# Mutations at the interface of a nanobody and a Wgr family protein

The starting design is a 126-residue nanobody that rests its CDR2 and CDR3 loops against a helix of its target, a Wgr family protein from Gammaproteobacteria. All structures and binding changes described here are computed predictions, not measurements.

Target sequence: MSDRIQLEPKQGINLMQPWRWENETRWYEVELTQDLFGDWLLVRRWGGLHSRHHGKKTERVFDQHAGLAMVEKIDEERKARKPPYFRMNSKHQ

Starting design: EVQLVESGGGLVQAGGSLRLFCAASGFTVEDYVMAWLRQAPGKRREWVADIYAIGAKLYADSVKDRFTISRDNAKNTVSLQMNSLKPEDTAIYFCARLKKGSYPSGPIDDDDVEYWGQGTQVTVSS

This is the structural model for those sequences.
Amino acid sequence: MSDRIQLEPKQGINLMQPWRWENETRWYEVELTQDLFGDWLLVRRWGGLHSRHHGKKTERVFDQHAGLAMVEKIDEERKARKPPYFRMNSKHQ
Amino acid sequence: EVQLVESGGGLVQAGGSLRLFCAASGFTVEDYVMAWLRQAPGKRREWVADIYAIGAKLYADSVKDRFTISRDNAKNTVSLQMNSLKPEDTAIYFCARLKKGSYPSGPIDDDDVEYWGQGTQVTVSS
């Protein structure tokens, strides 16, 4: 099954995009995607805003719902950090 | 007090369209996963669509490309645009707010829901 995640069509884009959070010094990104075998992958990246070094972690999730539930949890966790992250308005694919 | 009030149901011919609305009070719809579920006569309640706080939308395969879930944060409402309606879409449609901190895998079911609306009837004649 080839379901695609649709973000709200605020900018007229109806394709999956990474979610991004930032605080004053750091960034955090999450992408939910499928590999060639149809397995759902959650890809996390993070780093400093003024550094080209970053971390990356990929993990398999059971399905699209499970992946979105994890992104919801990540959103709550980023907002709860000290200092907190804020979810960015995504204007690019 | 949390309330969800559905409206927009009615009788429509096959191929027609309807738009359902869910007016929410007592909370901000943008902060929750909001969903539509439906129950046809003699059948179990089934998930139709959801919209996540992070903005993602998912649809059941049976309604994909015909239905669109949306929210209006200024009016604190969730809506379901239903196009190309079929007799099989006949059901009572329920607006739902999912439990905060619940992380369901797979289609949303009744155990994932914290608050229900009263339901609105949609009848599609052939």

Numbering runs sequentially along each chain, with no antibody scheme. In CDR2, Ile54 lies against target Trp19, Val71, Glu72, Asp75 and Arg87, and the backbones of Ala53 and Ile54 hydrogen-bond to target Glu72. Binder Tyr52, Ala56 and Leu58 gather around target Leu68. In CDR3, Tyr103 lies along the helix, Ser105 meets target Phe62, and the Gly106 backbone bonds to target Asp63 and His65. Binder Ile108 and framework Trp47 also touch that histidine.

Each round mutates the working design, the best so far, and mutations carry forward only where stated.

## Round 1: Gly106Glu

According to the prediction, Gly106Glu leaves the binder no better or worse at holding the target. The glutamate keeps the backbone bond to target Asp63 and engages target His65 through its side chain. It also brings a negative charge close to that aspartate, which may cancel any benefit.

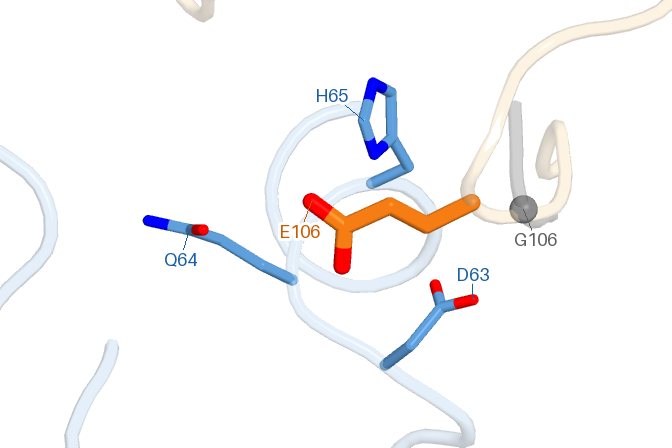
Gly106Glu, with the old residue in gray, the new side chain in orange, and target Asp63, Gln64 and His65 in blue. Dashes in these pictures mark polar contacts in a single prediction; only those that persist from model to model count as bonds in the text.

## Round 2: Ala53Lys + Ile108His

For Ala53Lys + Ile108His, the predicted call is essentially unchanged binding. Lys53 adds salt bridges to target Glu72 and Glu76, while His108 only grazes target His65, where isoleucine sat closely. A gain in one loop may offset a loss in the other.

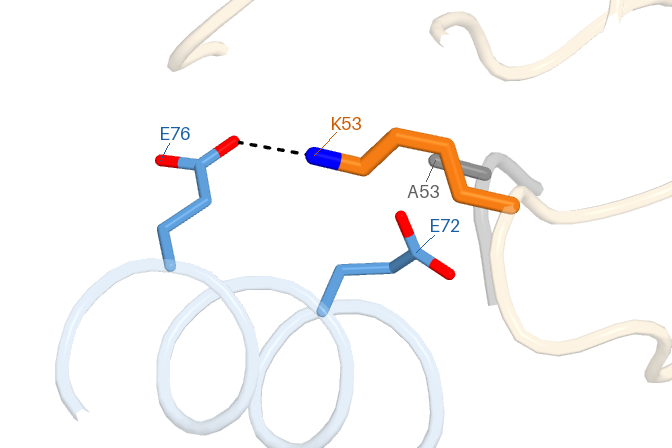
Ala53Lys with target Glu72 and Glu76.

## Round 3: Ile54His

Against the target, the Ile54His form is predicted to perform far worse than the working design. It cannot be placed reliably, so its contacts are unknown. The site by target Trp19 and Val71 probably suits a branched hydrocarbon better than a polar ring.

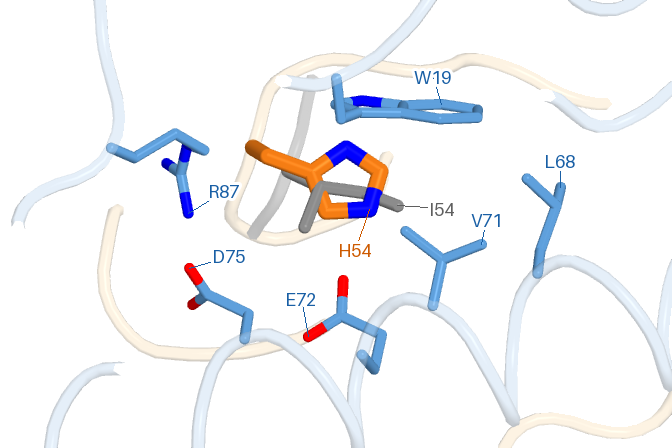
Ile54His laid onto the earlier pose, with target Trp19, Leu68, Val71, Glu72, Asp75 and Arg87.

## Round 4: Tyr52Trp

In short, Tyr52Trp is expected to improve binding, and it enters the working design. Tyrosine at this CDR2 position touches target Leu68 and Glu72; tryptophan keeps both and reaches target His65 and Ala69. The pose shifts, bringing binder Pro104 against the same histidine. The broader ring plausibly helps by covering more of the helix.

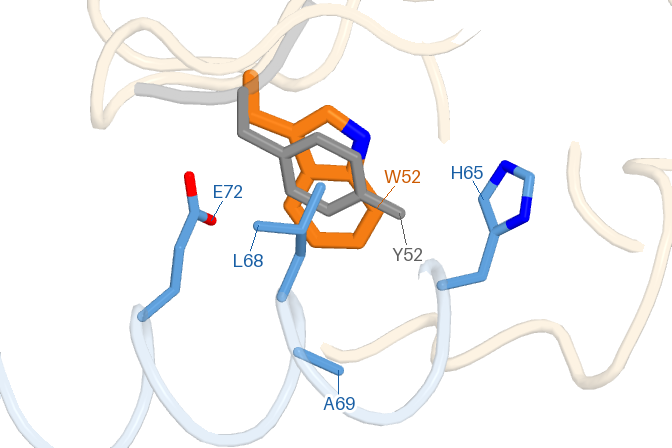
Tyr52Trp with target His65, Leu68, Ala69 and Glu72.

## Round 5: Trp52Tyr + Lys57Ile

The Trp52Tyr + Lys57Ile variant is predicted to bind worse. Tyrosine gives up target His65 and Ala69, and binder Pro104 loses its contact too. Neither residue at 57 engages the target steadily, so the reversal of round 4 is the likelier cause.

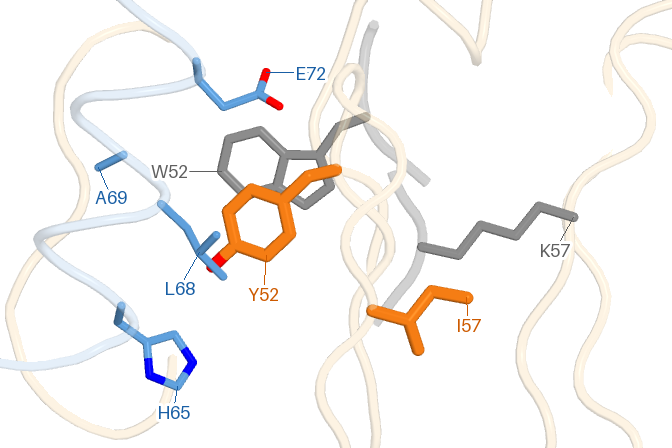
Trp52Tyr + Lys57Ile with target His65, Leu68, Ala69 and Glu72.

## Round 6: Gly101Phe + Ser105Arg

By the prediction, Gly101Phe + Ser105Arg makes the binder better at holding the target, and both CDR3 mutations are kept. Phe101 lies against target Glu76, whereas glycine had no lasting contact. Arg105 rests on target Phe62, which serine only brushes in the preceding design. Both add contact surface, but their contributions cannot be separated here.

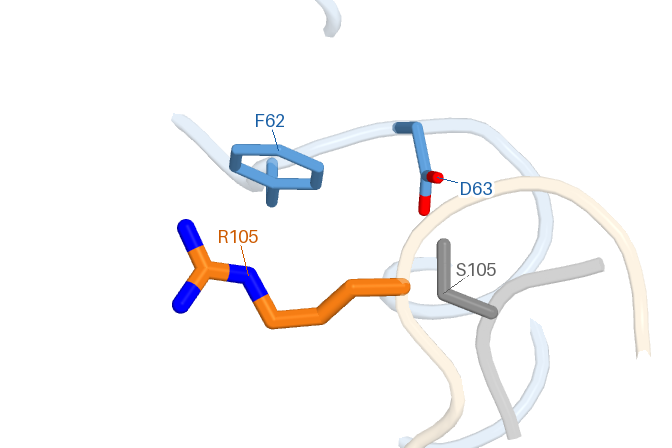
Ser105Arg with target Phe62 and Asp63.

## Round 7: Asp50Leu + Arg105Tyr

For Asp50Leu + Arg105Tyr, the computed verdict is reduced binding. Leucine cannot make the hydrogen bond that CDR2 Asp50 offers target His65, and Tyr105 leaves target Phe62 for that histidine. The shifted pose gains CDR1 contacts but separates binder Trp47 and Leu58 from the histidine, suggesting that the arrangement around it matters.

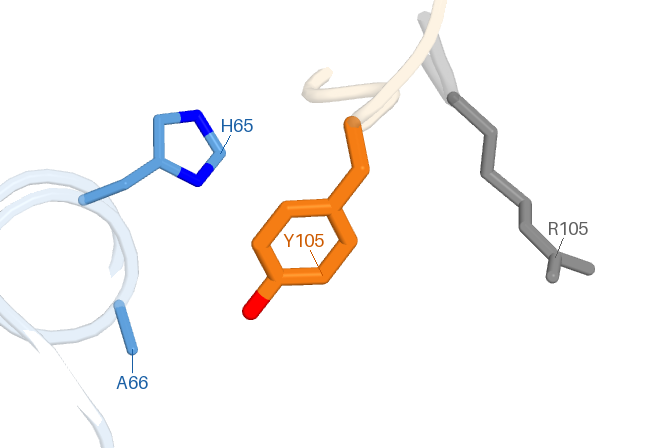
Arg105Tyr with target His65 and Ala66, the old binder laid onto the new pose.

## Round 8: Ala53Ser

The Ala53Ser form is modelled as performing on a par with the working design. Serine keeps the backbone bonds to target Glu72 and Arg87 and adds a side-chain hydrogen bond to the glutamate, which may merely replace one to water.

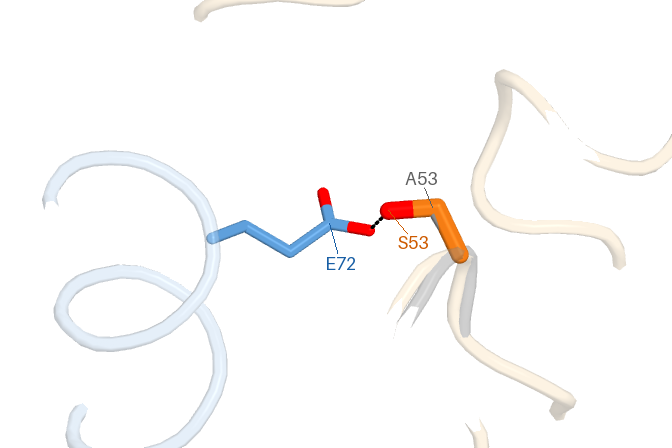
Ala53Ser with target Glu72, the old binder laid onto the new pose.

## Round 9: Trp52Tyr + Arg105Ser

In brief, Trp52Tyr + Arg105Ser is expected to weaken binding. Ser105 still meets target Phe62, but Tyr52 again falls short of target His65 and Ala69, and binder Pro104 and Gly106 release the histidine. This agrees with round 4, although position 105 may contribute.

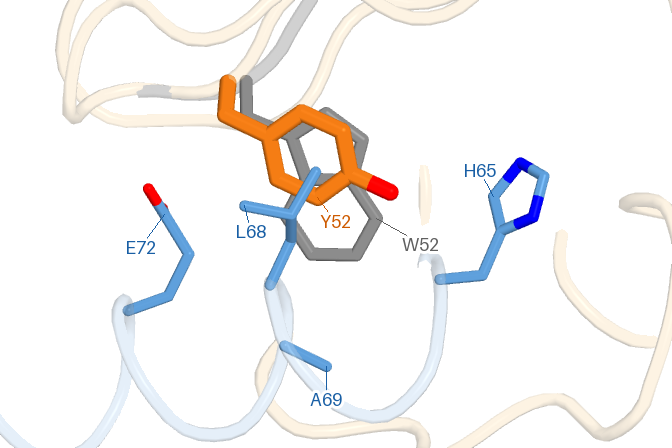
Trp52Tyr with target His65, Leu68, Ala69 and Glu72.

## Round 10: Lys57Leu

The Lys57Leu variant is predicted to bind about as well as the working design. Lysine at this CDR2 position has no stable partner, and leucine only skims target Pro9 and Ile13, apparently too lightly to matter.

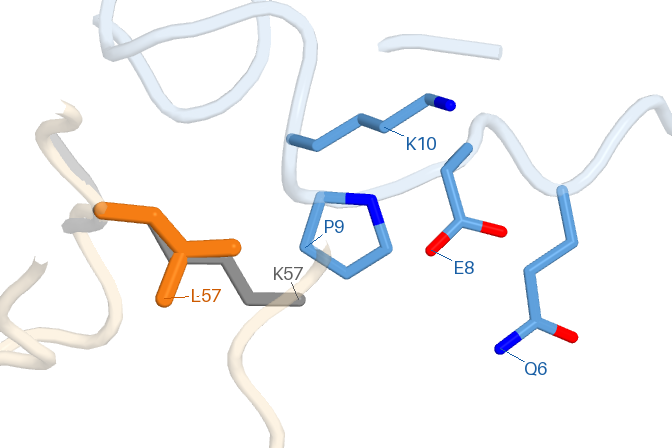
Lys57Leu with target Gln6, Glu8, Pro9 and Lys10.

## Round 11: Val33Lys + Ala53Gln

According to the prediction, Val33Lys + Ala53Gln makes the binder far worse at holding the target. In CDR1, Lys33 hardly reaches target Glu72, like the valine before it. Gln53 leans on that glutamate but loses the backbone bond to target Arg87 as the pose shifts. These modest changes do not explain so large a drop.

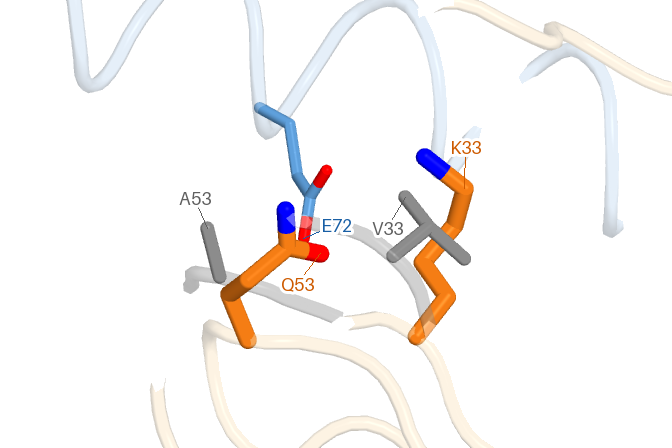
Val33Lys + Ala53Gln with target Glu72.

## Round 12: Ile54Asn + Leu58Tyr

For Ile54Asn + Leu58Tyr, the predicted call is sharply reduced binding, and no dependable pose emerges. Asparagine replaces a nonpolar group beside target Trp19 and Val71, while tyrosine adds bulk where leucine met target Gln64, His65 and Leu68. Round 3 casts suspicion on polarity at 54, but either mutation could be responsible.

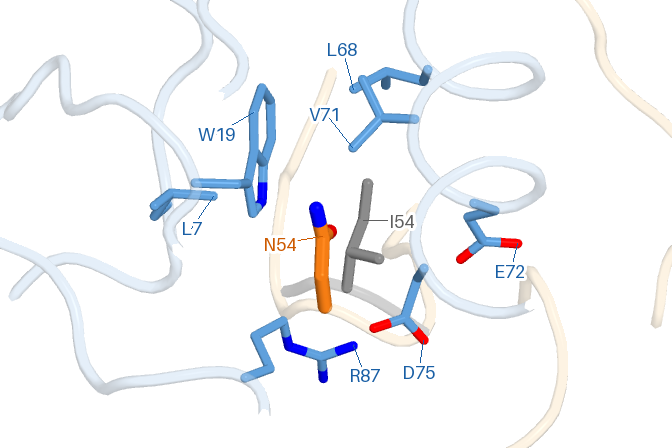
Ile54Asn laid onto the earlier pose, with target Leu7, Trp19, Leu68, Val71, Glu72, Asp75 and Arg87.

## Round 13: Ala56Phe

Against the target, the Ala56Phe form is computed to perform worse than the working design. The ring keeps alanine's contact with target Leu68 and adds target Trp19, but binder Gly106 loses its backbone bond to target His65. Bulk at this point in CDR2 may disturb the seating of CDR3.

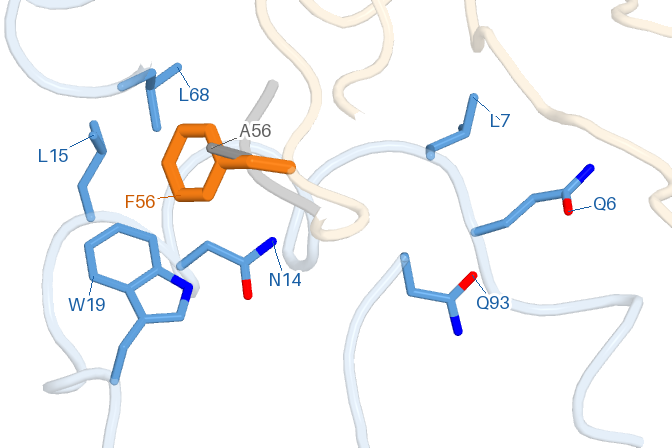
Ala56Phe with target Gln6, Leu7, Asn14, Leu15, Trp19, Leu68 and Gln93.

## Round 14: Gly55Tyr + Gly106Arg

The short prediction for Gly55Tyr + Gly106Arg is worse binding. Unlike glycine, Tyr55 reaches target Arg87, Ser90, His92 and Gln93. However, Arg106 forfeits the backbone bonds to target Asp63 and His65, and binder Ala53 and Ile54 lose theirs to target Glu72. Contact with the target's tail seems a poor exchange for those bonds.

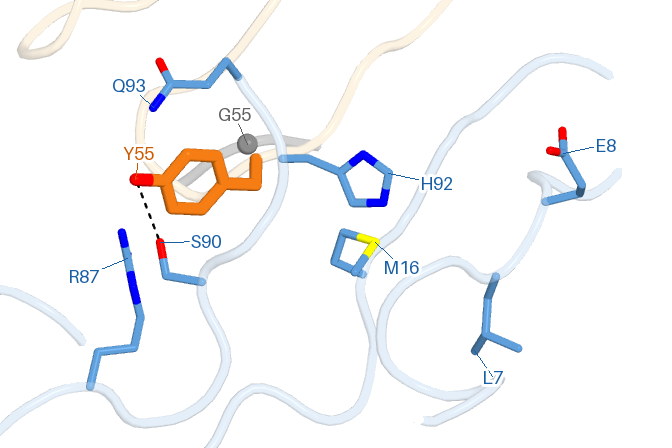
Gly55Tyr with target Leu7, Glu8, Met16, Arg87, Ser90, His92 and Gln93.

## Round 15: Leu58Met + Pro104Lys

The Leu58Met + Pro104Lys variant is expected to bind about as well as the working design. Methionine, similarly nonpolar, preserves leucine's contacts with target Gln64, His65 and Leu68. Binder positions 104 and 106 let go of the histidine, but binder Tyr103 picks up target Asp63, His65 and Ala66, perhaps compensating.

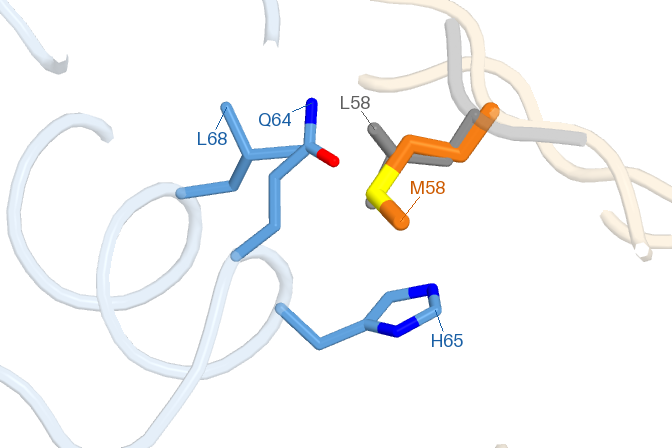
Leu58Met with target Gln64, His65 and Leu68.

## Round 16: Arg105Trp + Ile108Tyr

As modelled, Arg105Trp + Ile108Tyr loosens the binder's hold on the target. The new CDR3 rings keep their predecessors' partners, target Phe62 and His65 respectively, yet binder Pro104 and Gly106 lose their contacts with the histidine. The larger side chains may crowd the loop.

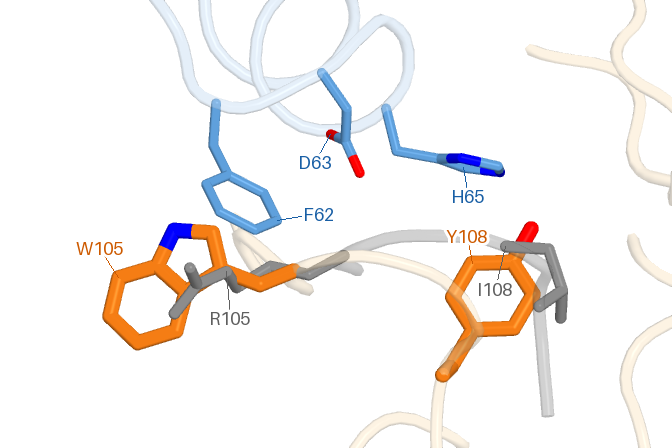
Arg105Trp + Ile108Tyr with target Phe62, Asp63 and His65.

## Round 17: Lys57Gln

For Lys57Gln, the computed verdict is no appreciable change in binding. The pose shifts and glutamine meets target Gln11, whereas lysine had no consistent contact. This peripheral addition appears to be worth little.

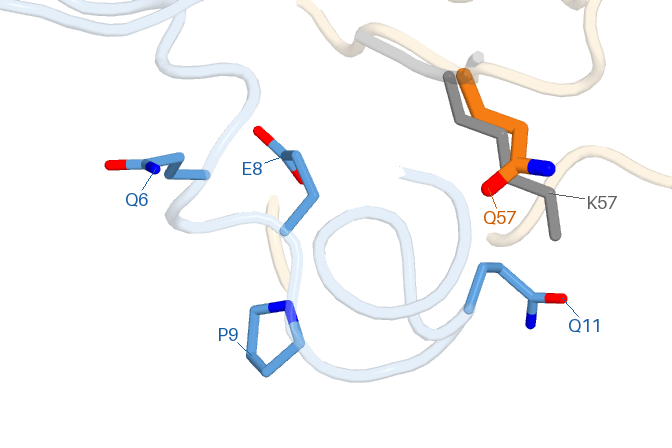
Lys57Gln with target Gln6, Glu8, Pro9 and Gln11.

## Round 18: Ile54Val + Lys57Leu

The Ile54Val + Lys57Leu form is predicted to outperform the working design, and both mutations are kept. Valine, smaller but still branched and nonpolar, retains all of isoleucine's partners. Leu57 now lies along target Gln6, Leu7 and Glu8, pairing backbones with the glutamine, and binder framework Arg71 also reaches target Glu8. Since Lys57Leu alone is neutral in round 10, valine may make room for the target's N-terminal segment to settle against CDR2. Ile54Val is not tested alone.

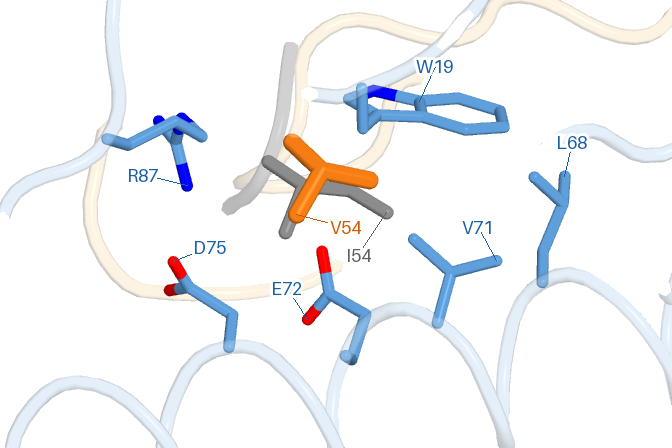
Ile54Val with target Trp19, Leu68, Val71, Glu72, Asp75 and Arg87.

## Round 19: Asp111Glu

In short, Asp111Glu is expected to leave binding about the same. The mutation conserves the charge at a CDR3 position where neither residue makes lasting contact with the target.

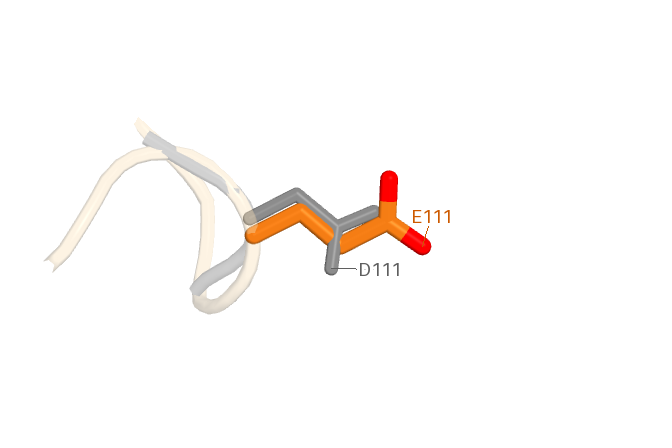
Asp111Glu, with no target residue close enough to be drawn.

## Tyr52Trp + Ile54Val + Lys57Leu + Gly101Phe + Ser105Arg

The best design overall combines the mutations of rounds 4, 6 and 18. It is predicted to bind far better than the starting design, with moderate confidence in the modelled interface.

Final design: EVQLVESGGGLVQAGGSLRLFCAASGFTVEDYVMAWLRQAPGKRREWVADIWAVGALLYADSVKDRFTISRDNAKNTVSLQMNSLKPEDTAIYFCARLKKFSYPRGPIDDDDVEYWGQGTQVTVSS

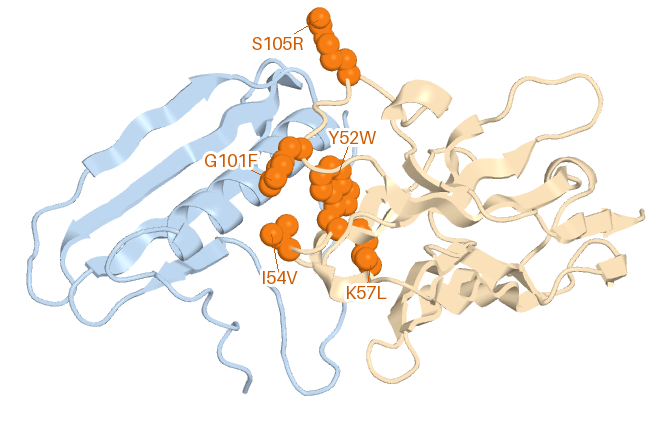
The final complex, with the target in pale blue, the binder in pale orange, and side chains that differ from the start as orange spheres.

## What the target favors

The predictions favor covering the target helix from His65 to Glu72, with backbone hydrogen bonds at both ends. At binder position 52, tryptophan spans this surface better than tyrosine. Position 54 calls for a branched nonpolar side chain against target Trp19 and Val71, and position 56 does better with alanine than phenylalanine. Leucine suits 58, where methionine also appears tolerated.

Around target His65, the favored arrangement keeps binder Trp47, Asp50, Pro104, Gly106 and Ile108, although some substitutions there come out neutral. Binder Phe101 and Arg105, favored as a pair, extend the interface to target Glu76 and Phe62. Binder Leu57 engages the target's N-terminal segment when accompanied by Val54.

The predictions argue against polar residues at 54, and against the pairs Val33Lys + Ala53Gln, Asp50Leu + Arg105Tyr, Gly55Tyr + Gly106Arg and Arg105Trp + Ile108Tyr. Variants with extra salt bridges or side-chain hydrogen bonds at 53 or 106 show no net gain. Added contact appears to pay mainly when it leaves the existing hold on target His65 and Glu72 intact.